# Fitting a helical minibinder to a DUF2927 protein

How can a helix cover greasy side chains without stranding the charges and backbone groups between them? This site on a bacterial DUF2927 domain-containing protein mixes all three, and any polar group that loses its water needs a new partner.

Target sequence: MRALLWLLLLPLSMASATEHWQQESYLANSFLTVALKREYQPGAMARLTRWEQPVRYFLVNESGDLSLQQEVVRVQLEHLSRITGVPVQPVSARESANLVIVMTRQAEIPRWAQTLMGQGHQVSAALGDGLCLGQFKVGKRGALSRASVLIPTDRARDKGRFLDCVVEEITQVMGLPNDSDQVFPSVFNDHSIDSFLSPLDYLLLRILYAPELKSGMDVKAVQKALPAVLARLRQEGEIDAAPLRVQAGSLKQWAGM

Starting binder, 63 residues: MSEEKKVIYEELKKIFKLIIDIIVDLYFLEFEGGDNGEDGELILIFLKEMLKILKGMLEALIQ

The predicted pose of the binder on its target:
Amino acid sequence: MRALLWLLLLPLSMASATEHWQQESYLANSFLTVALKREYQPGAMARLTRWEQPVRYFLVNESGDLSLQQEVVRVQLEHLSRITGVPVQPVSARESANLVIVMTRQAEIPRWAQTLMGQGHQVSAALGDGLCLGQFKVGKRGALSRASVLIPTDRARDKGRFLDCVVEEITQVMGLPNDSDQVFPSVFNDHSIDSFLSPLDYLLLRILYAPELKSGMDVKAVQKALPAVLARLRQEGEIDAAPLRVQAGSLKQWAGM
Amino acid sequence: MSEEKKVIYEELKKIFKLIIDIIVDLYFLEFEGGDNGEDGELILIFLKEMLKILKGMLEALIQ
């Protein structure tokens, strides 16, 4: 009786469906698009860029509830630290930070863009219909050296996009700067329903921070390394476990969703 | 997807994301030591059920 019950359970486990984003070819193409988009601005060469040092972050509050913003930003950055292995910590002075996150009013966004990005006169053109800005600067050997995130909390709240801004923009400044309609489901896709990191987003971050890769690699070097990265992630069960692993320490889990 | 379905999809997605923002705000108020009581818990349960329904509707529109 007990042996027959065990035999009946084995066939059911073999019927598991595979999601499209679990395919290694899809993961490779999605990563290349989000991290190294070939349609980048004319004259720019796309190179892999990530943090090669701890993130030291500072939150500027000019609008909205500071205590809420501190907690939401902390949870998001600690979640990214868990996924990538990059240490993150708050600092008490903006000049000590390599990541500055600004929560301000829409009207003040041009001033902050000038201060942190040197682009105050271009902000209205760059924003267009967009709500929030993330930018990073590349330093020695192609590593991320500084990043800034600008969130107009008044406008973002009016549109129900406050969490979208926090999750997407902070994640992009880890080194995934591009949006794509071909990458789904993802915070980098305007057609995705959720505001939170997907299992696909988890895997893109694991790829970006894989030990086989490093800052400064061009597209050809990345393409050459990706098969080994993906084979390792599969062998270690990370691709299959991504739905579970992306939940651990997430804003979604924090909010009981 | 038809143009009418696209408009409905985008409007429902806006509502879905707004509800997420509200859930996070209400949940944070409990962590700050605010006691929302049983009414606050019921509101959170209701909003989370609305998200499930809206997600199902959004998924159906893209089928």

All structures and binding effects described here are computed, not measured. Each design makes several swaps in the template, the best binder so far. Swaps always refer to the binder, where positions 8 to 32 lie in helix 1 and positions 48 to 59 in helix 2. Residues numbered above 63 belong to the target.

## Design 1

Q: K13 hydrogen-bonds to the backbone of target D190, while E10 and E59 graze H191 and I193. What does E10Q+K13Y+E59T do?

A: The predicted effect is strongly negative, and no reliable pose emerges. Losing the lysine's hydrogen bond is a plausible cause, though the swaps cannot be separated.

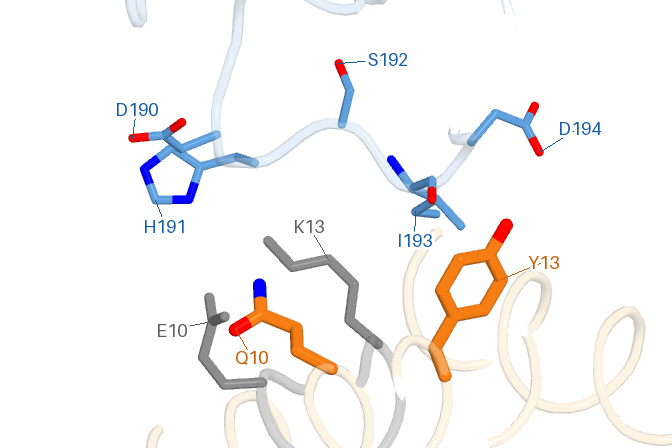
K13Y and E10Q laid onto the template's pose near D190, H191 and I193, with old side chains gray, new ones orange and target residues blue. Throughout, dashed lines are the polar contacts of just the one model drawn; a bond that most other predictions lack is treated as absent in the text.

## Design 2

Q: Y9 hydrogen-bonds to the backbone of target H191, L18 rests on G160, and Y27 lies against W254 and A255. How does Y9M+L18S+Y27V fare?

A: It is far inferior by the score and cannot be placed with confidence. Removing a hydroxyl while shortening two packing side chains may sacrifice too much contact.

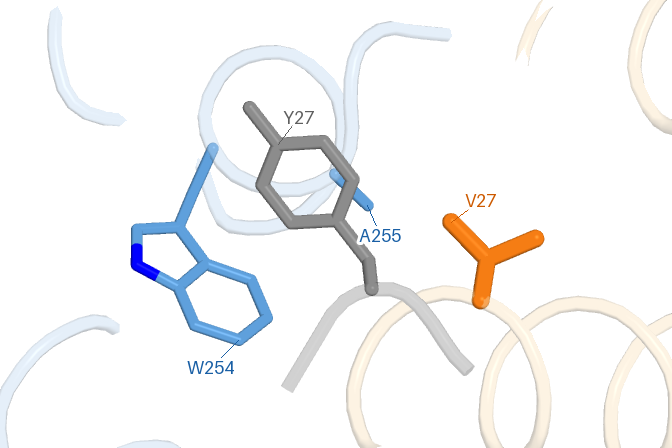
Y27V laid onto the template's pose beside target W254 and A255.

## Design 3

Q: K17 forms a salt bridge with target D164 and bonds to the I193 backbone. I23 touches M257, and F28 sits among S67, L68, E71 and W254. What follows from K17L+I23M+F28W?

A: The set is computed to be highly unfavorable, leaving the pose uncertain. Leucine can make neither polar interaction of K17, and tryptophan may crowd its neighbors.

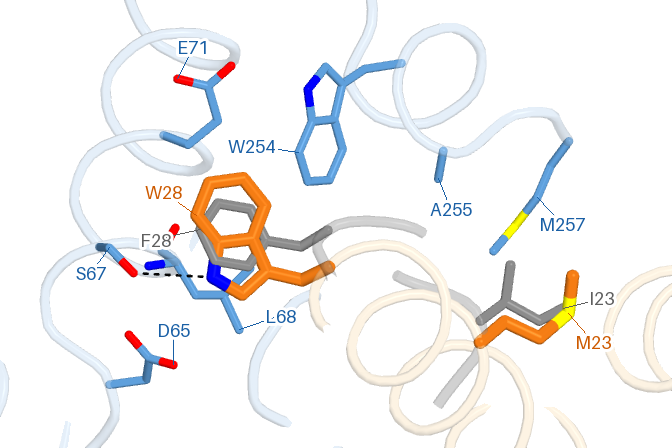
F28W and I23M with target L68, E71, W254 and M257.

## Design 4

Q: K13 and K17 reach the target backbone at D190 and I193, K17 also pairs with D164, and F28 contacts L68 and W254. What about K13N+K17F+F28V?

A: The predicted effect is large and negative, with no dependable pose. Phenylalanine cannot balance the charge of D164, which may contribute.

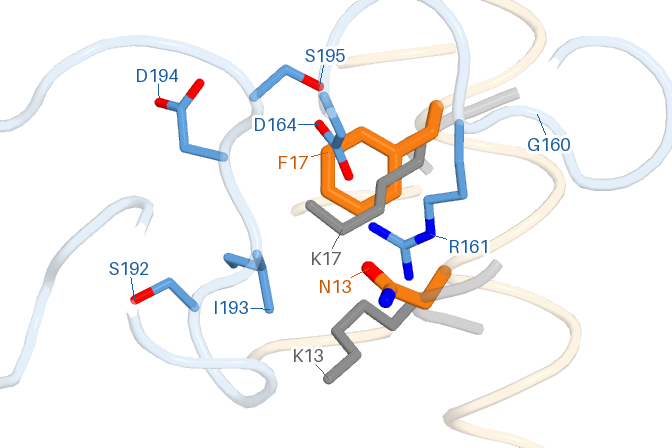
K17F and K13N near target D164, S192, I193 and S195.

## Design 5

Q: I23 touches target M257, F28 covers L68, K48 bonds to the G256 backbone, and K55 lies near the like-charged K252. How does I23W+F28L+K48E+K55H compare?

A: By the score it is far inferior, and its placement is unresolved. Any relief of repulsion may be outweighed by tryptophan's bulk or by glutamate's inability to donate a hydrogen bond.

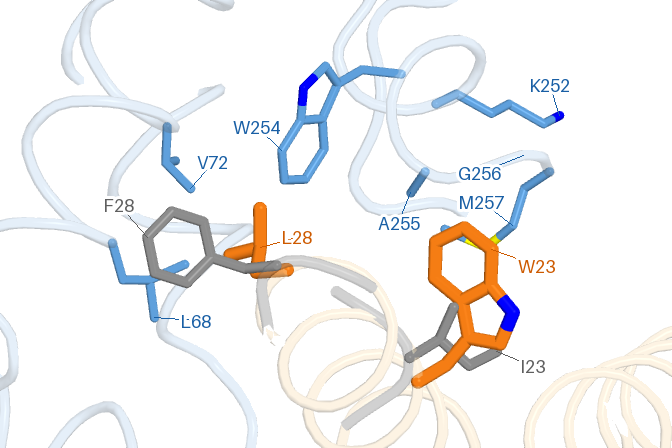
F28L and I23W laid onto the template's pose near target L68, W254 and M257.

## Design 6

Q: D21 hydrogen-bonds to the backbone of target F162 and L163, K17 pairs with D164, and K48 bonds to G256. What does K17R+D21F+K48F do?

A: It is computed to be very unfavorable and yields no trustworthy pose. Arginine keeps the charge, but neither phenylalanine can replace the lost hydrogen bonds, a likely cost.

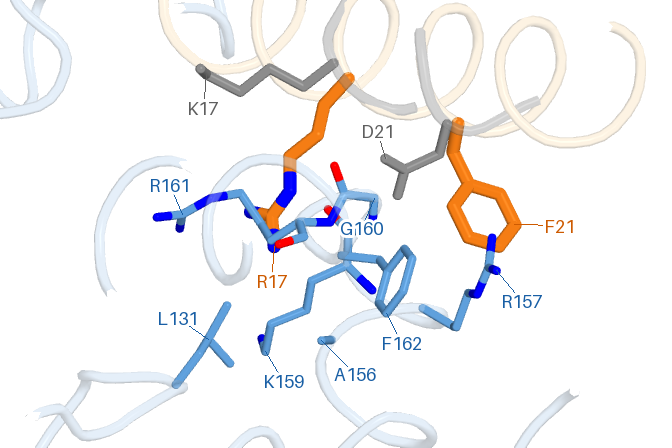
K17R and D21F laid onto the template's pose near target R157, G160 and F162.

## Design 7

Q: D21 holds the target backbone at F162 and L163, F28 lies against L68 and W254, and E49 has no steady partner. How does D21Y+F28V+E49A fare?

A: The predicted effect is strongly negative. No reliable contacts are available to explain it, but the aspartate's bonds and the ring's packing may go uncompensated here.

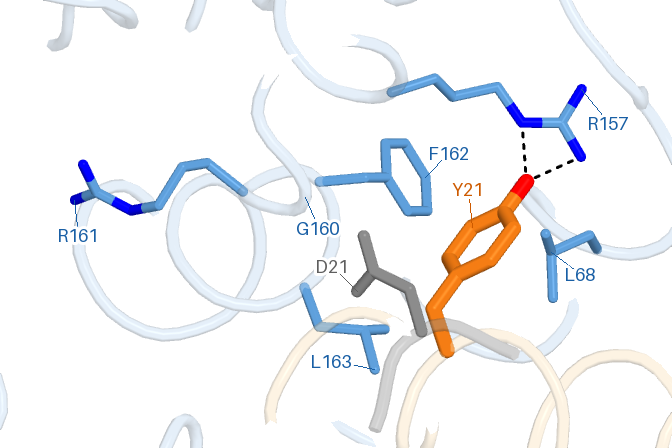
D21Y among target L68, R157, F162 and L163.

## Design 8

Q: Y9 and D21 bond to the target backbone, K55 neighbors K252, and L58 rests on I193. What comes of Y9S+D21S+K55R+L58W?

A: This design is far inferior by the score, without a settled pose. The serines may be too short to reach the old partners, and arginine keeps the like charge.

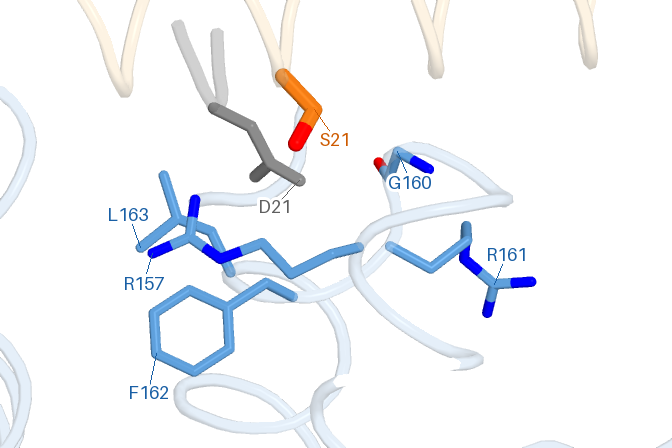
D21S laid onto the template's pose near target G160, F162 and L163.

## Design 9

Q: K14 has no steady partner, I20 touches target F196, and Y27 lies against W254 and A255. What does K14F+I20Q+Y27K do?

A: The predicted effect is large and positive, and this becomes the template. F14 leans on target K159, Q20 hydrogen-bonds to D194 and S195 while touching M257, and K27 keeps the tyrosine's partners. Binder K17 gains a bond to S195, and K48 and L51 settle against G256 and M257.

Glutamine plausibly satisfies polar loop groups that isoleucine cannot, while F14 removes a positive charge near K159. No swap can be credited alone.

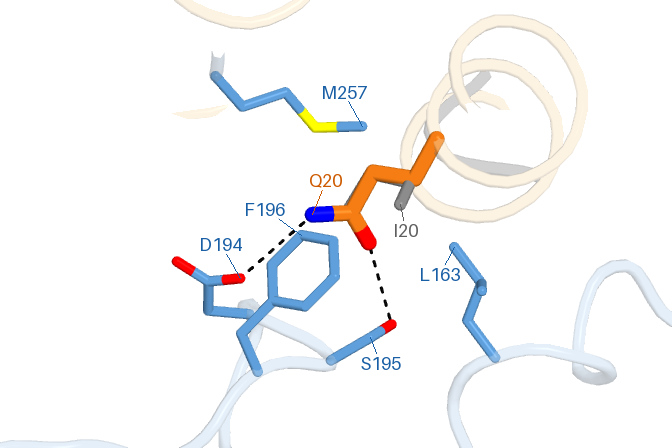
I20Q with target D194, S195, F196 and M257.

## Design 10

Q: F14 touches target K159, F28 spans S67, L68, E71 and W254, E32 grazes S67, and L51 meets M257. How does F14Y+F28P+E32D+L51R compare?

A: It is roughly level by the score, so the template stays. Y14 adds a bond to the D158 backbone, and R51 forms a salt bridge with D194 but approaches K252. P28 retains only L68, and binder Y9, Q20 and K48 each lose a hydrogen bond. Gains and losses appear to cancel, even with a proline in the helix.

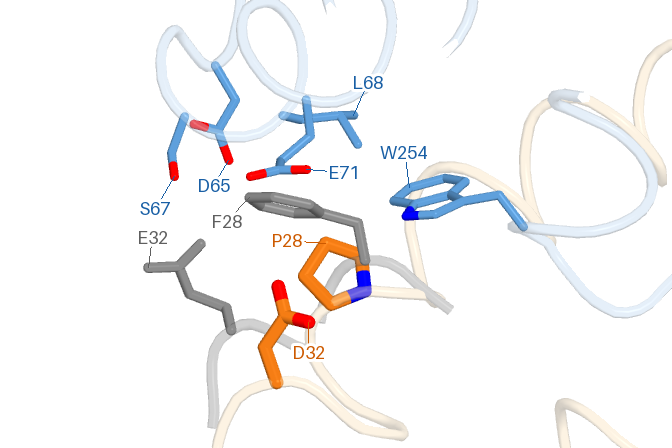
F28P and E32D near target S67, L68, E71 and W254.

## Design 11

Q: L18 rests on target G160, D21 bonds to the F162 and L163 backbone, F28 covers the L68 patch, and E32 grazes S67. What follows from L18E+D21Y+F28V+E32K?

A: The combination is computed to be favorable and becomes the template. E18 forms a salt bridge with target R157, and K32 with E71. Y21 lies against L68, R157 and F162 and hydrogen-bonds to R157, while V28 keeps L68, E71 and W254. Binder D25 loses its bridge to R157 and sits near the like-charged D65, and Y9 releases H191.

D21Y+F28V also appears in design 7, so context matters. The new charge pairs, or the swaps inherited from design 9, may make the difference.

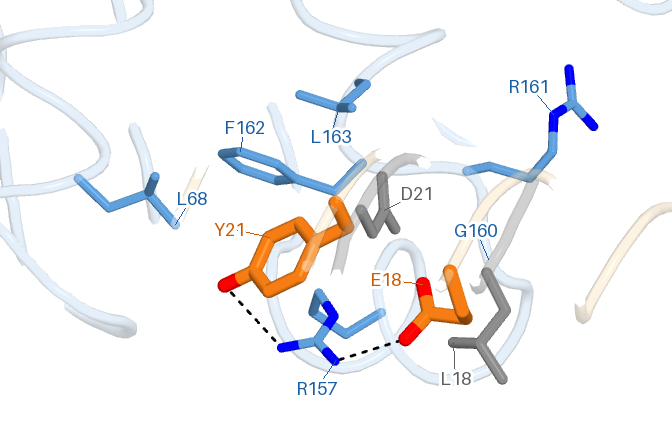
D21Y and L18E with target L68, R157, G160 and F162.

## Design 12

Q: K17 and E18 pair with target D164 and R157, K48 bonds to G256, and E59 grazes I193. What about K17Q+E18Y+K48S+E59W?

A: It is far inferior by the score. Q17 still hydrogen-bonds to D164 and I193, but both salt bridges vanish, as does the bond from Y21 to R157. Y18 touches only G160, and S48 and W59 find no steady partner. Neutral replacements seem a poor substitute for these charges.

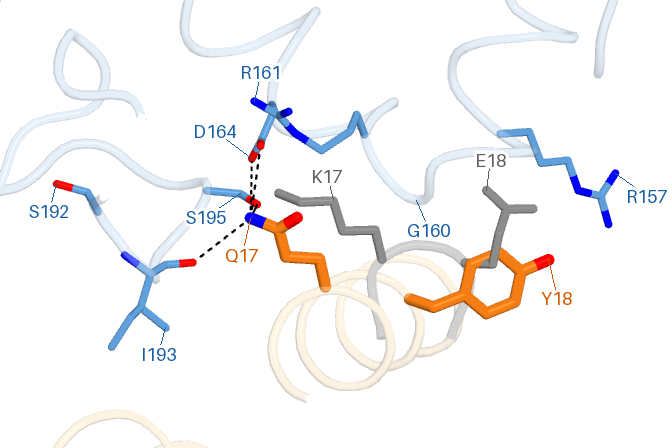
K17Q and E18Y near target R157, G160, D164 and I193.

## Design 13

Q: Y21 engages target L68, R157 and F162, D25 lies near D65, and K27 and V28 both touch W254. What does Y21Q+D25A+K27M+V28F do?

A: The predicted effect is strongly negative. Q21 bonds to the R161 and F162 backbone, A25 makes no steady contact, M27 keeps the lysine's partners, and F28 adds S67. However, E18 loses its bridge to R157, and K32 its packing against S67 and E71. Releasing R157 may cost more than easing the repulsion saves.

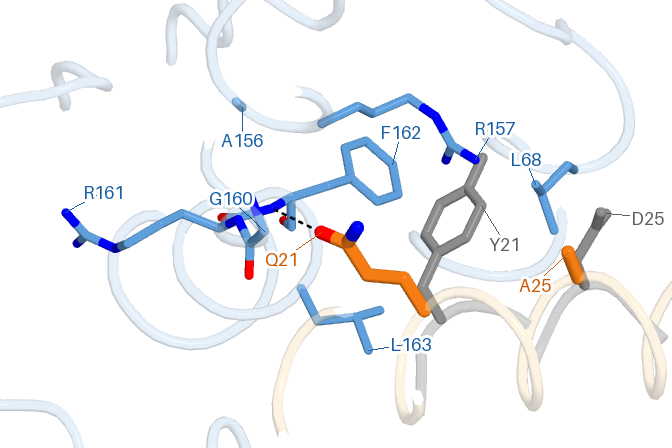
Y21Q and D25A with target R157, R161, F162 and L163.

## Design 14

Q: I8 has no steady partner, F31 touches target E71 and W254, and K55 neighbors K252. How does I8Y+F31L+K55G fare?

A: It is computed to be about neutral, and the template stays. L31 still reaches W254, Y8 and G55 make no lasting contact, and binder I23 gains A255. K32 loses its bridge to E71, perhaps offsetting the relief near K252.

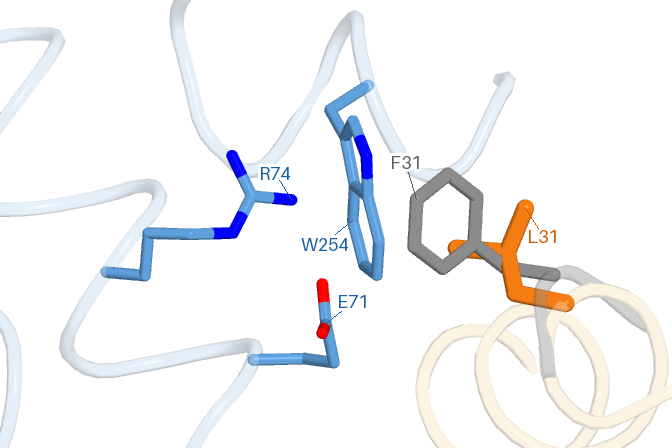
F31L beside target E71, R74 and W254.

## Design 15

Q: Y21 hydrogen-bonds to target R157, D25 sits near D65, and V28 touches L68, E71 and W254. What comes of Y21Q+D25A+V28F?

A: By the score it is far inferior, so the loss in design 13 does not require K27M. Q21 bonds to the F162 backbone, A25 has no partner, and F28 adds S67. E18 again loses its bridge to R157, while Q20 leaves F196. The shared retreat from R157 is a likely cause, although these three swaps are never separated.

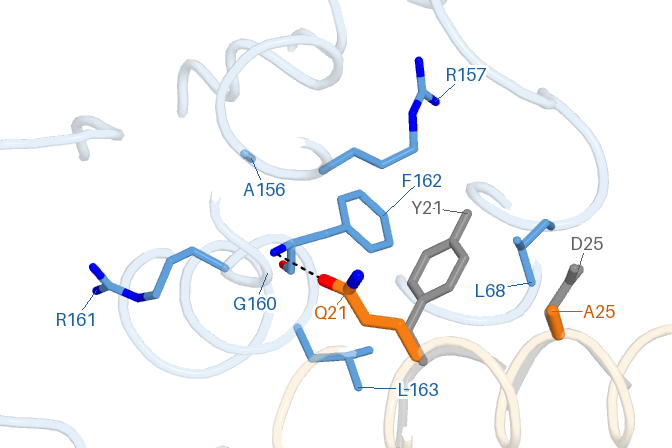
Y21Q and D25A near target L68, R157, G160 and F162.

## What the target wants

Design 11 is the best overall and far superior to the start by the score. It carries K14F+I20Q+Y27K and L18E+D21Y+F28V+E32K, and its interface is predicted with confidence.

Final sequence: MSEEKKVIYEELKFIFKEIQYIIVDLKVLEFKGGDNGEDGELILIFLKEMLKILKGMLEALIQ

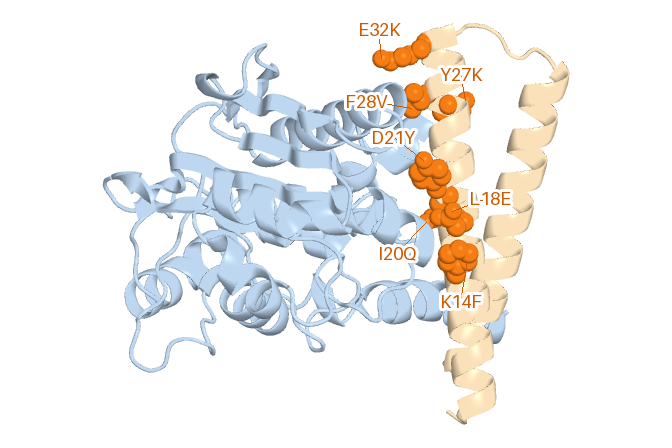
The whole final complex, with the target pale blue, the binder pale orange and side chains that differ from the start as orange spheres.

The predictions favor a first helix that matches the site's polar groups: lysine at 17 for target D164, glutamine at 20 for S195, and glutamate at 18 with tyrosine at 21 for R157. Lysines at 13 and 48 reach the target backbone. Lysine at 32 pairs with E71, though that bridge appears dispensable.

Nonpolar packing surrounds these contacts, with an aromatic ring at 14 on target K159, F16 and L58 on I193, I23 and L51 on M257, and V24 on L163. Positions 27, 28 and 31 cover W254 and need not be aromatic.

The predictions disfavor combinations that remove the charge at 17, release R157, or discard backbone hydrogen bonds without adding new partners. Because the swaps come in groups, these preferences are inferences that may depend on their neighbors.